Editing a minibinder against an Hsp20/alpha crystallin family protein

The target, an Hsp20/alpha crystallin family protein from Candidatus Verstraetearchaeota: MFPADYFDIQARLRGYMDGCLEPLTEIQETDNELIVRVDMPCVKSKDEIAVNVTEDTVSIEAKMEKAVQYERWGTFQRGVRFFKYSKTFTLPTKIDPERAKARFVKNVLELRLPKKEKVFKIEIQ

The starting binder, 67 residues long: DELRLSEAQRRRIVSILRRVIANPDGIIGLSEEDGVLFQHLIQEVMGRSASREEARRIARRVLAELE

In silico complex, binder last:
Amino acid sequence: MFPADYFDIQARLRGYMDGCLEPLTEIQETDNELIVRVDMPCVKSKDEIAVNVTEDTVSIEAKMEKAVQYERWGTFQRGVRFFKYSKTFTLPTKIDPERAKARFVKNVLELRLPKKEKVFKIEIQ
Amino acid sequence: DELRLSEAQRRRIVSILRRVIANPDGIIGLSEEDGVLFQHLIQEVMGRSASREEARRIARRVLAELE
């Protein structure tokens, strides 16, 4: 509960973090799977990406091809520099990690995470 | 100790924000470095990362403050 009038744009762009960025992440839920899309510009290829999944969590780390640096607002002497992505988050439903698939195309990591089945139909014999 | 936008910084950020607002599918269309800069801006405003929809909403708010 910190409304925008508490922080002006200049203070918010000051930047204290160095080296590591949490990427934009979108989760789309379908009937049978979760589709996770992670925006990771400056990552050279899938070889720079590590993805670990459990039934209810995803952990992503990726190295940028080279550090991205830009000048902080108001001073030239202190820049902001990023060289990797890192994010860990919980999933809204349980998935089957053994069937998870990943691809990386045009700076977007896409995970397809099939849901874990919870309902069993019992056959009458 | 004065944290102010240079005119060049303002123009770059305004351009980034307008492109993101125009594109609902995330940061497609930005240069890779501008994509990193935008994600940093969102992380600073939110205190954590955001969805693409949240990021567009924040982009509209920030643009209104800069114009």

The binder's second helix lies across a largely hydrophobic surface that includes target L24, P41, Y70 and F82. Its N-terminal loop and first helix reach the target loop around W73, while its other loops and third helix meet the acidic target residues E22, E26 and D39. All structures and binding effects here are computed predictions, not measurements.

Each step edits the running best, initially the starting binder. Residues belong to the binder unless marked as the target's.

1. Problem: What does R4→I + Q9→I + I27→M + R48→L do to predicted affinity? R4 and Q9 hydrogen-bond to the backbone of target G74 and E71 respectively, I27 rests against target D39 and P41, and R48 grazes target E22. Solution: It lowers predicted affinity. I4, M27 and L48 keep similar contacts, but I9 touches target E71 without a hydrogen bond, and the binder shifts. That lost bond may contribute, though no edit is isolated.

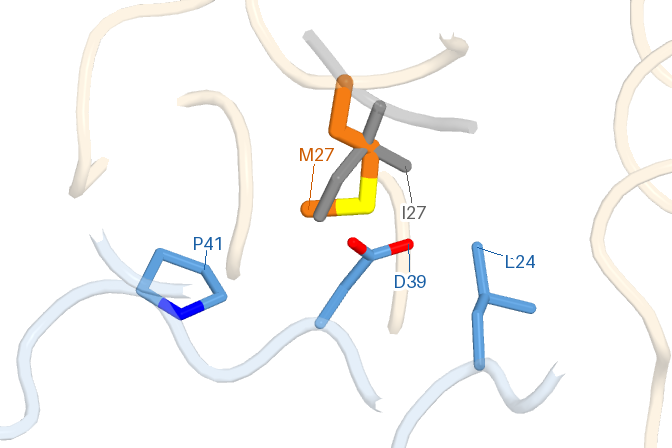
I27→M beside target L24, D39 and P41, with the old side chain gray, the new one orange and target residues blue. Here and below, any dashes link polar atoms that lie close in one sampled model; the text goes by what most predictions agree on, which may be fewer bonds.

2. Problem: Is the H40→W variant expected to bind worse? H40, in helix 2, hydrogen-bonds to target Y70 and sits against target Y70, V80 and F82. Solution: No, it is predicted to bind better, and becomes the running best. W40 gives up the hydrogen bond but keeps those neighbors and adds target W73. The larger ring probably fills this aromatic pocket more fully.

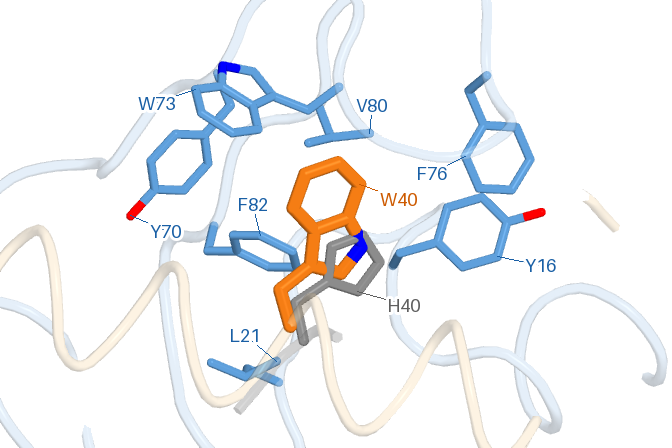
H40→W among target Y70, W73, F76, V80 and F82.

3. Problem: Does E2→R raise, lower or preserve computed binding? E2, in the N-terminal loop, only brushes target T75. Solution: It preserves predicted binding and is not kept. R2 makes only glancing contact with target F7, so this position seems too loosely engaged here for charge to matter.

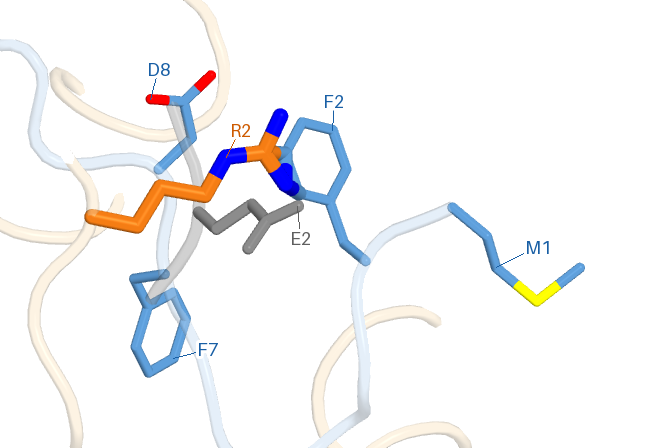
E2→R near target M1, F2, F7 and D8, with the old binder laid onto the new pose.

4. Problem: How does L37→M + F38→Y + Q39→R + A50→L affect modelled affinity? In helix 2, L37 contacts target Y70 and W73, while F38 and Q39 contact target L24. The loop backbone at A50 bonds to target K87. Solution: Predicted affinity falls sharply. The binder cannot be placed reliably, so contacts offer no explanation. Added charge and polarity on the helix's hydrophobic face are one possible cause.

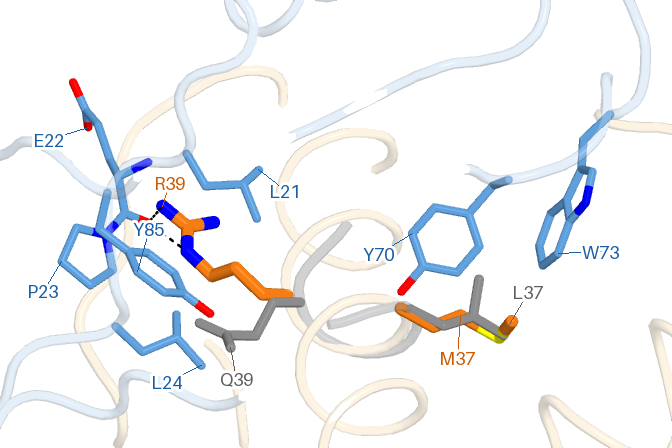
Q39→R + L37→M with target L21, L24, Y70, W73 and Y85.

5. Problem: Is the I13→V + L37→K + F38→S + R52→E variant predicted to bind worse? I13 and L37 touch target W73, F38 touches target L24, and R52, in helix 3, forms salt bridges with target E26 and D39. Solution: Yes, far worse in the prediction, with no dependable bound structure. Acid facing acid at position 52 and lost hydrophobic surface are both plausible causes, but cannot be separated.

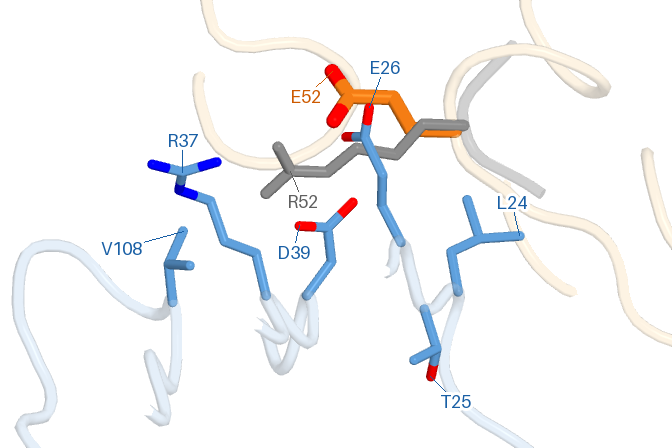
R52→E with target T25, E26, R37 and D39.

6. Problem: Does D1→M + E2→R + S15→E + Q43→E strengthen, weaken or preserve modelled binding? D1, E2 and S15 make little or no contact, while Q43, in helix 2, bonds to the backbone of target E22. Solution: It weakens predicted binding. M1 reaches target L13, and R2 and E43 form salt bridges with target D8 and R14 respectively. However, E43 also lies near target E22, where repulsion and the lost hydrogen bond may outweigh those gains.

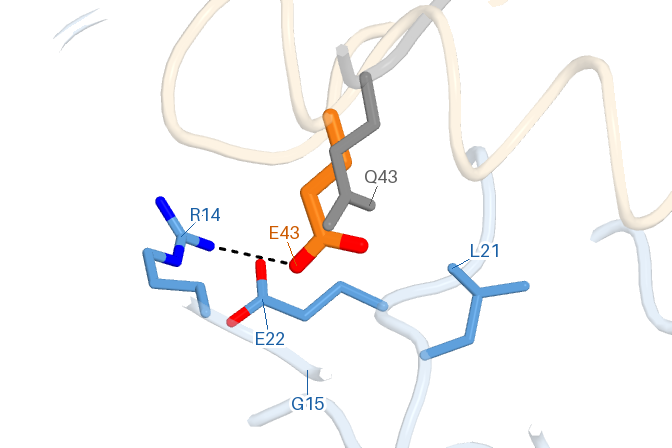
Q43→E with target R14, L21 and E22.

7. Problem: What does R4→M + I27→V + Q43→R + R52→V do to computed affinity? R4 grazes target G74, I27 touches target D39 and P41, Q43 bonds to target E22, and R52 pairs with target E26 and D39. Solution: It greatly lowers predicted affinity. M4 meets target G74, V27 loses target P41, R43 moves to target L21 and F82, and V52 touches target L24 and E26. This packing probably cannot replace the lost salt bridges and hydrogen bonds.

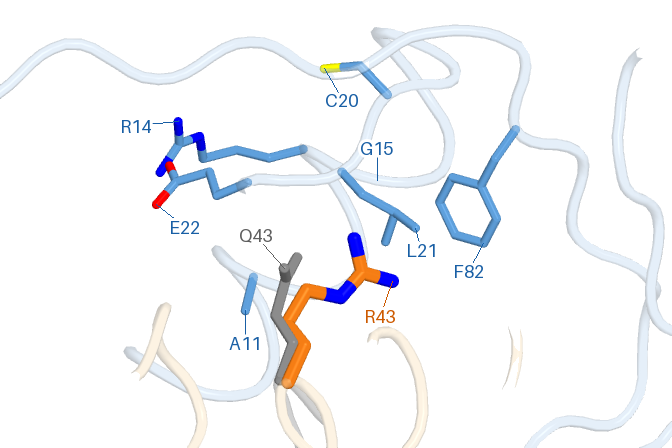
Q43→R with target R14, L21, E22 and F82.

8. Problem: Is the D1→E + L3→P + I27→D + E32→D variant expected to bind worse? D1 and L3 hardly engage, and I27 touches target D39 and P41. E32, in helix 2, hydrogen-bonds to target N107 and the backbone of target C42. Solution: No, it is predicted to bind about equally, and is not kept. The shorter D32 loses those bonds, and D27 sits near the like-charged target D39. The binder shifts, however, and new contacts may compensate: P3 with target G74, D27 with target V108, and I28 with target D39 and P41.

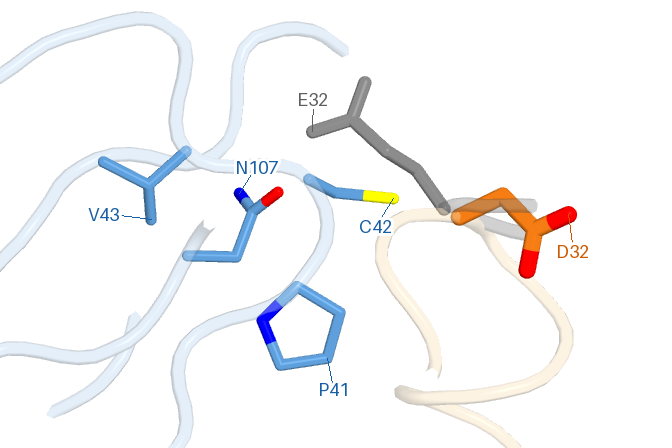
E32→D with target P41, C42, V43 and N107.

9. Problem: Does I27→Y raise, lower or preserve computed binding? I27, in the loop before helix 2, lies against target D39 and P41. Solution: It lowers predicted binding. Y27 keeps only target D39, while E32 loses its bond to target N107 and R52 its salt bridge to target E26. The ring may be too bulky to fit without disturbing nearby contacts.

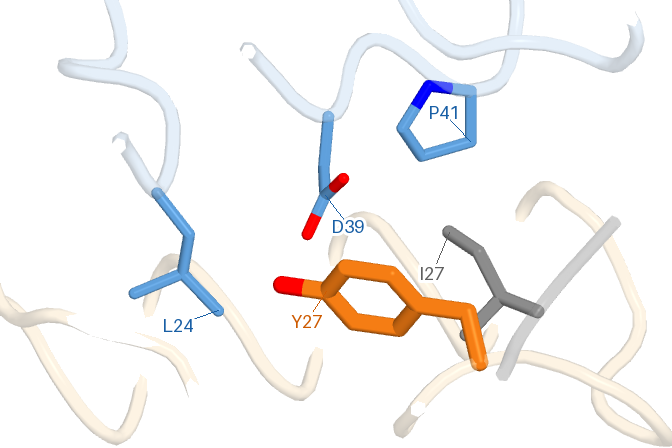
I27→Y with target L24, D39 and P41.

10. Problem: What happens to modelled affinity with Q9→E + Q39→M + L41→I + E44→Q? Q9 and Q39 bond to the backbone of target R72 and L24 respectively, while L41 and E44 make little or no contact. Solution: Predicted affinity drops. M39 spreads over target P23, L24, P41 and Y85, and I41 and Q44 reach target L13 and R12. Meanwhile E9 bonds to target G74 instead, and V36 leaves target C42 and Y70. A harmful edit could be masking a useful one.

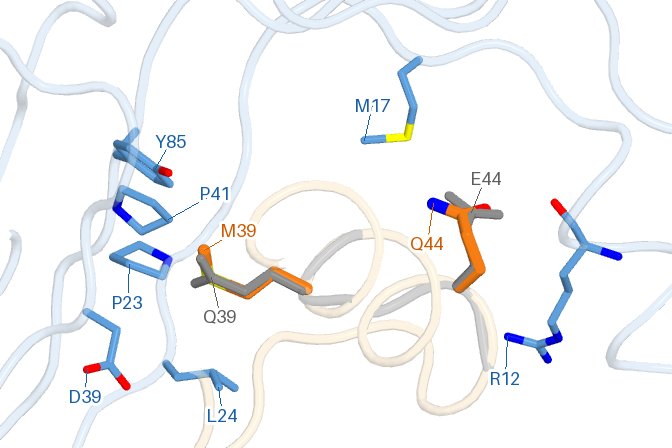
Q39→M + E44→Q with target R12, P23, L24, P41 and Y85, with the old binder laid onto the new pose.

11. Problem: Is the L5→Q variant expected to bind worse? L5, in the N-terminal loop, leans on target W73. Solution: Yes, it is predicted to bind worse. Q5 finds no lasting contact, and L37 also loses target W73. Leucine probably helps hold a hydrophobic cluster around that ring, which a polar amide does poorly.

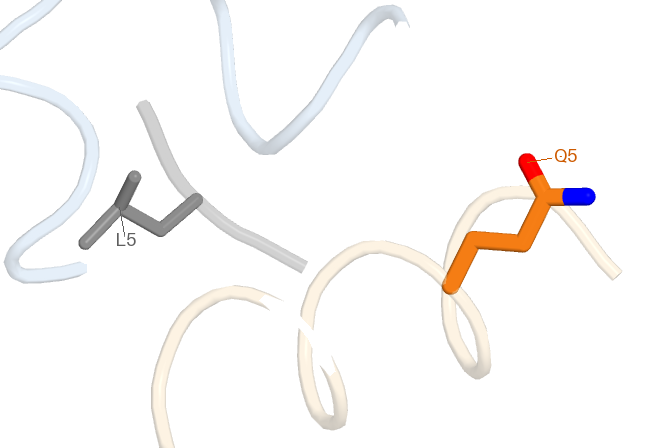
L5→Q, with the old binder laid onto the new pose and no target residue near enough to draw.

12. Problem: Does E32→I raise, lower or preserve modelled binding? E32 lies against target P41 and C42 and bonds to target C42 and N107. Solution: It lowers predicted binding greatly. I32 keeps only a contact with target C42, which V36 loses. Since aspartate also gives up the hydrogen bonds in step 8 without a net cost, polarity or charge may matter more than those particular bonds, although that step's other edits blur the comparison.

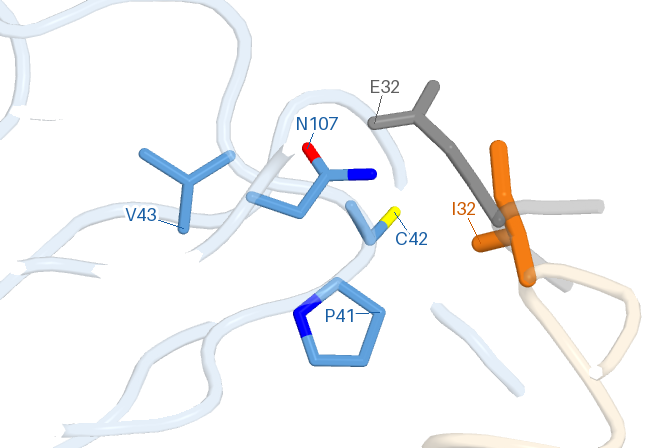
E32→I with target P41, C42, V43 and N107.

13. Problem: What does R12→V + F38→I + E44→Y + A55→F do to computed affinity? R12 and E44 skim the target's aromatic residues, while F38 and A55 touch target L24. Solution: Predicted affinity falls steeply. V12 meets target Y70 and R72, Y44 meets target L13, and F55 stays on target L24, but I38 loses contact and the binder shifts. Disturbed packing around target L24 is a possible cause.

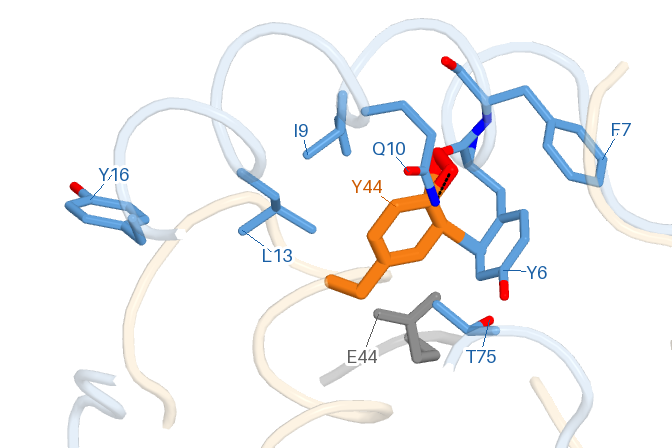
E44→Y with target Y6, F7, L13, Y16 and T75.

14. Problem: Is the D1→M + I27→T + Q39→M + E65→R variant expected to bind worse? I27 touches target D39 and P41, Q39 bonds to target L24, and D1 and E65 have no stable partner. Solution: No, it is predicted to bind far better, and becomes the running best. T27 hydrogen-bonds to target D39 through both backbone and side chain, and M39 nestles among target L21, P23, L24, P41 and Y85. M1 and R65 make little or no contact, so the gain likely comes from pairing a hydroxyl with an acid, filling a hydrophobic hollow, or both.

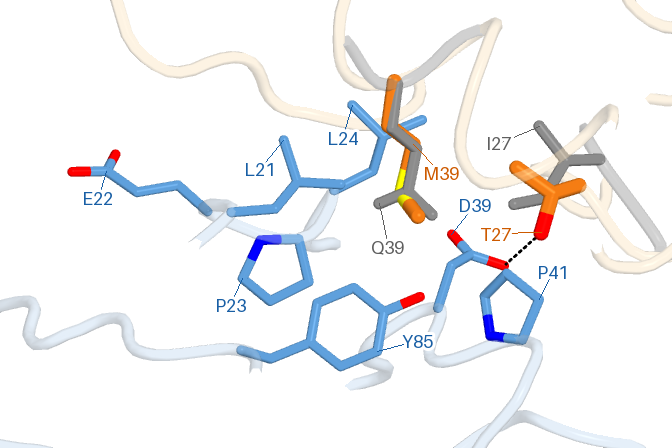
Q39→M + I27→T with target L21, P23, L24, D39, P41 and Y85.

15. Problem: Does T27→Y strengthen, weaken or preserve computed binding? T27 hydrogen-bonds to target D39. Solution: It greatly weakens predicted binding. Y27 still touches target D39 but loses the bonds, while I28 leaves target V108 and M39 leaves target Y85. As in step 9, tyrosine seems too large here.

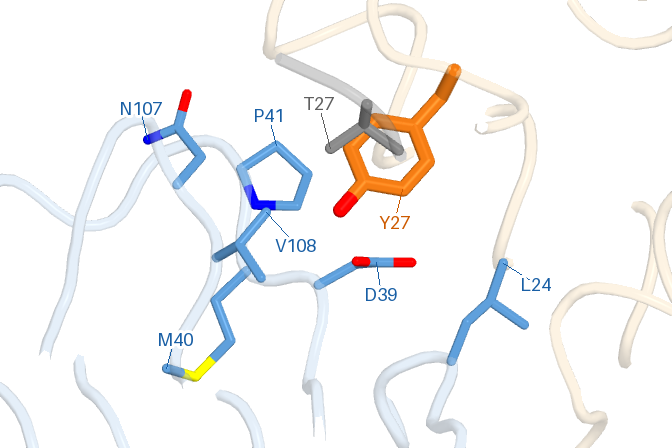
T27→Y with target L24, D39, P41 and V108.

16. Problem: How does Q9→K + E44→N + S49→E + R52→L affect modelled affinity? Q9 bonds to target R72, E44 touches target F76, loop residue S49 bonds to target E22 and K87, and R52 pairs with target E26 and D39. Solution: Predicted affinity is far lower, and no trustworthy structure shows why. Removing arginine while adding an acid beside an acidic surface may be partly responsible.

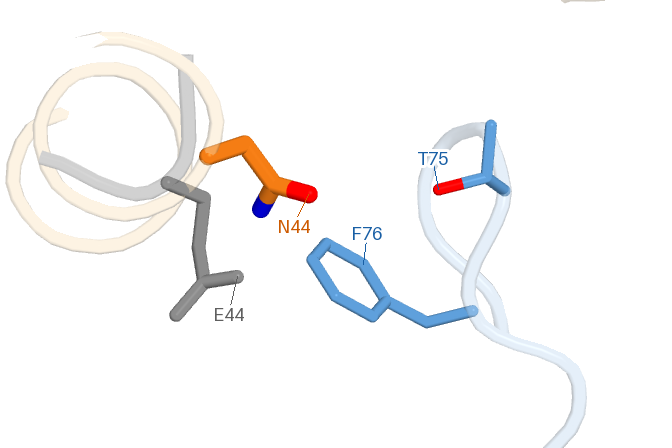
E44→N with target T75 and F76, with the variant laid onto the earlier design's pose.

17. Problem: Is the Q9→E variant expected to bind worse? Q9, in helix 1, bonds to the backbone of target R72 and rests on target W73. Solution: Yes, predicted binding is far worse. E9 keeps the ring contact but loses the bond, probably because glutamate cannot donate a hydrogen to a backbone carbonyl. This edit may also have contributed to the decline in step 10.

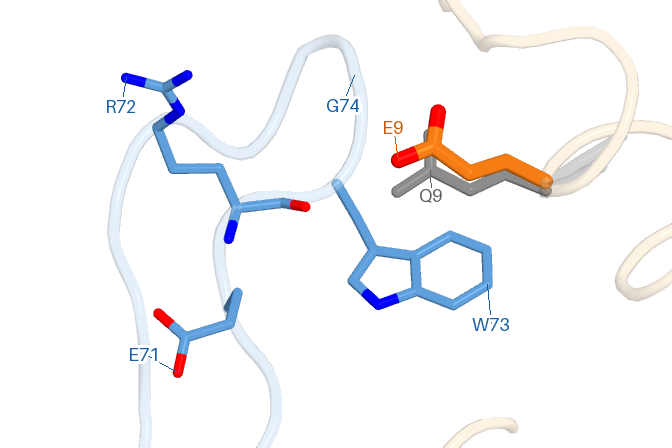
Q9→E with target E71, R72, W73 and G74.

18. Problem: Does L37→K raise, lower or preserve modelled binding? L37 sits against target Y70 and W73, and its backbone bonds to that tyrosine. Solution: It lowers predicted binding sharply. K37 only touches target Y70, Q9 and R12 lose target W73, and Q9 loses its bond to target R72. A charge within this hydrophobic cluster likely loosens its neighbors too.

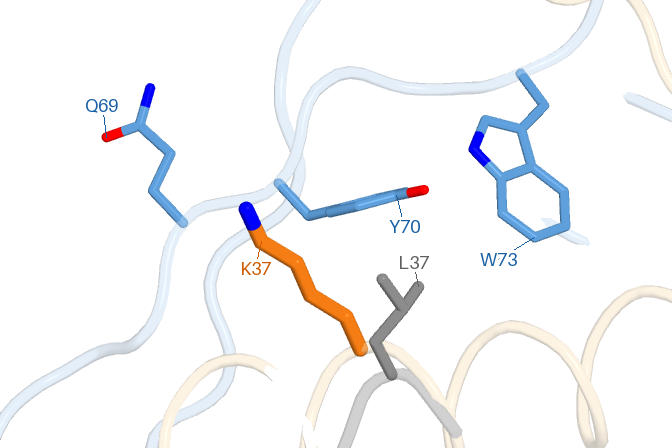
L37→K with target Q69, Y70 and W73.

19. Problem: What does L41→I do to computed affinity? L41, in helix 2, touches target W73. Solution: It leaves predicted affinity about unchanged and is not kept. I41 only grazes the ring, suggesting that this contact is peripheral.

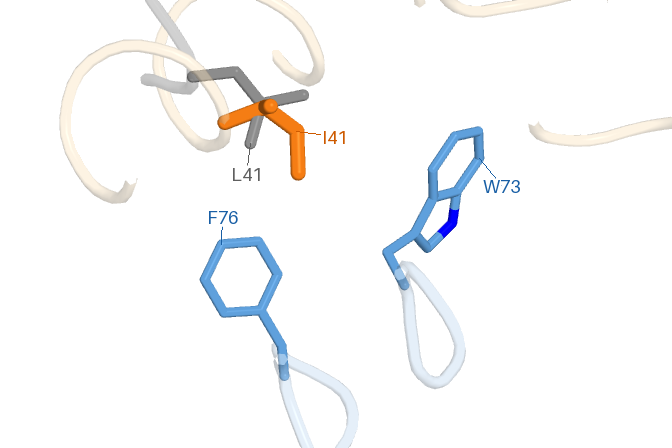
L41→I with target W73 and F76.

The best design overall carries D1→M + I27→T + Q39→M + H40→W + E65→R and is predicted to bind far better than the start: MELRLSEAQRRRIVSILRRVIANPDGTIGLSEEDGVLFMWLIQEVMGRSASREEARRIARRVLARLE

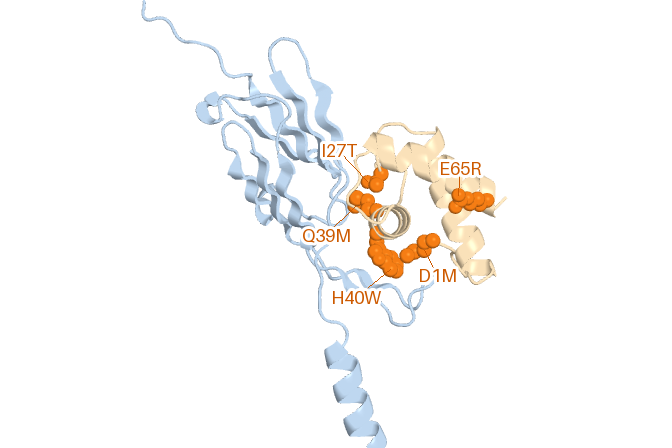
The whole final complex, with the target pale blue, the binder pale orange and side chains that differ from the start as orange spheres.

The predictions favor a hydrophobic face on helix 2: tryptophan at 40 in the pocket around target Y70, W73 and F82, leucine at 37 beside it, and probably methionine at 39 and phenylalanine at 38 against target L24. Around target W73, they also favor leucine at 5 and a neutral hydrogen-bond donor, glutamine, at 9.

At the polar margins, they favor a compact hydrogen-bonding residue such as threonine at 27, an acid at 32, and probably glutamine at 43 and arginine at 52 facing the target's acids. The evidence for 38, 39, 43 and 52 comes only from combined edits. The predictions argue against tyrosine at 27, isoleucine at 32, lysine at 37, glutamate at 9 and glutamine at 5, whereas positions 2 and 41 tolerate the single edits tried.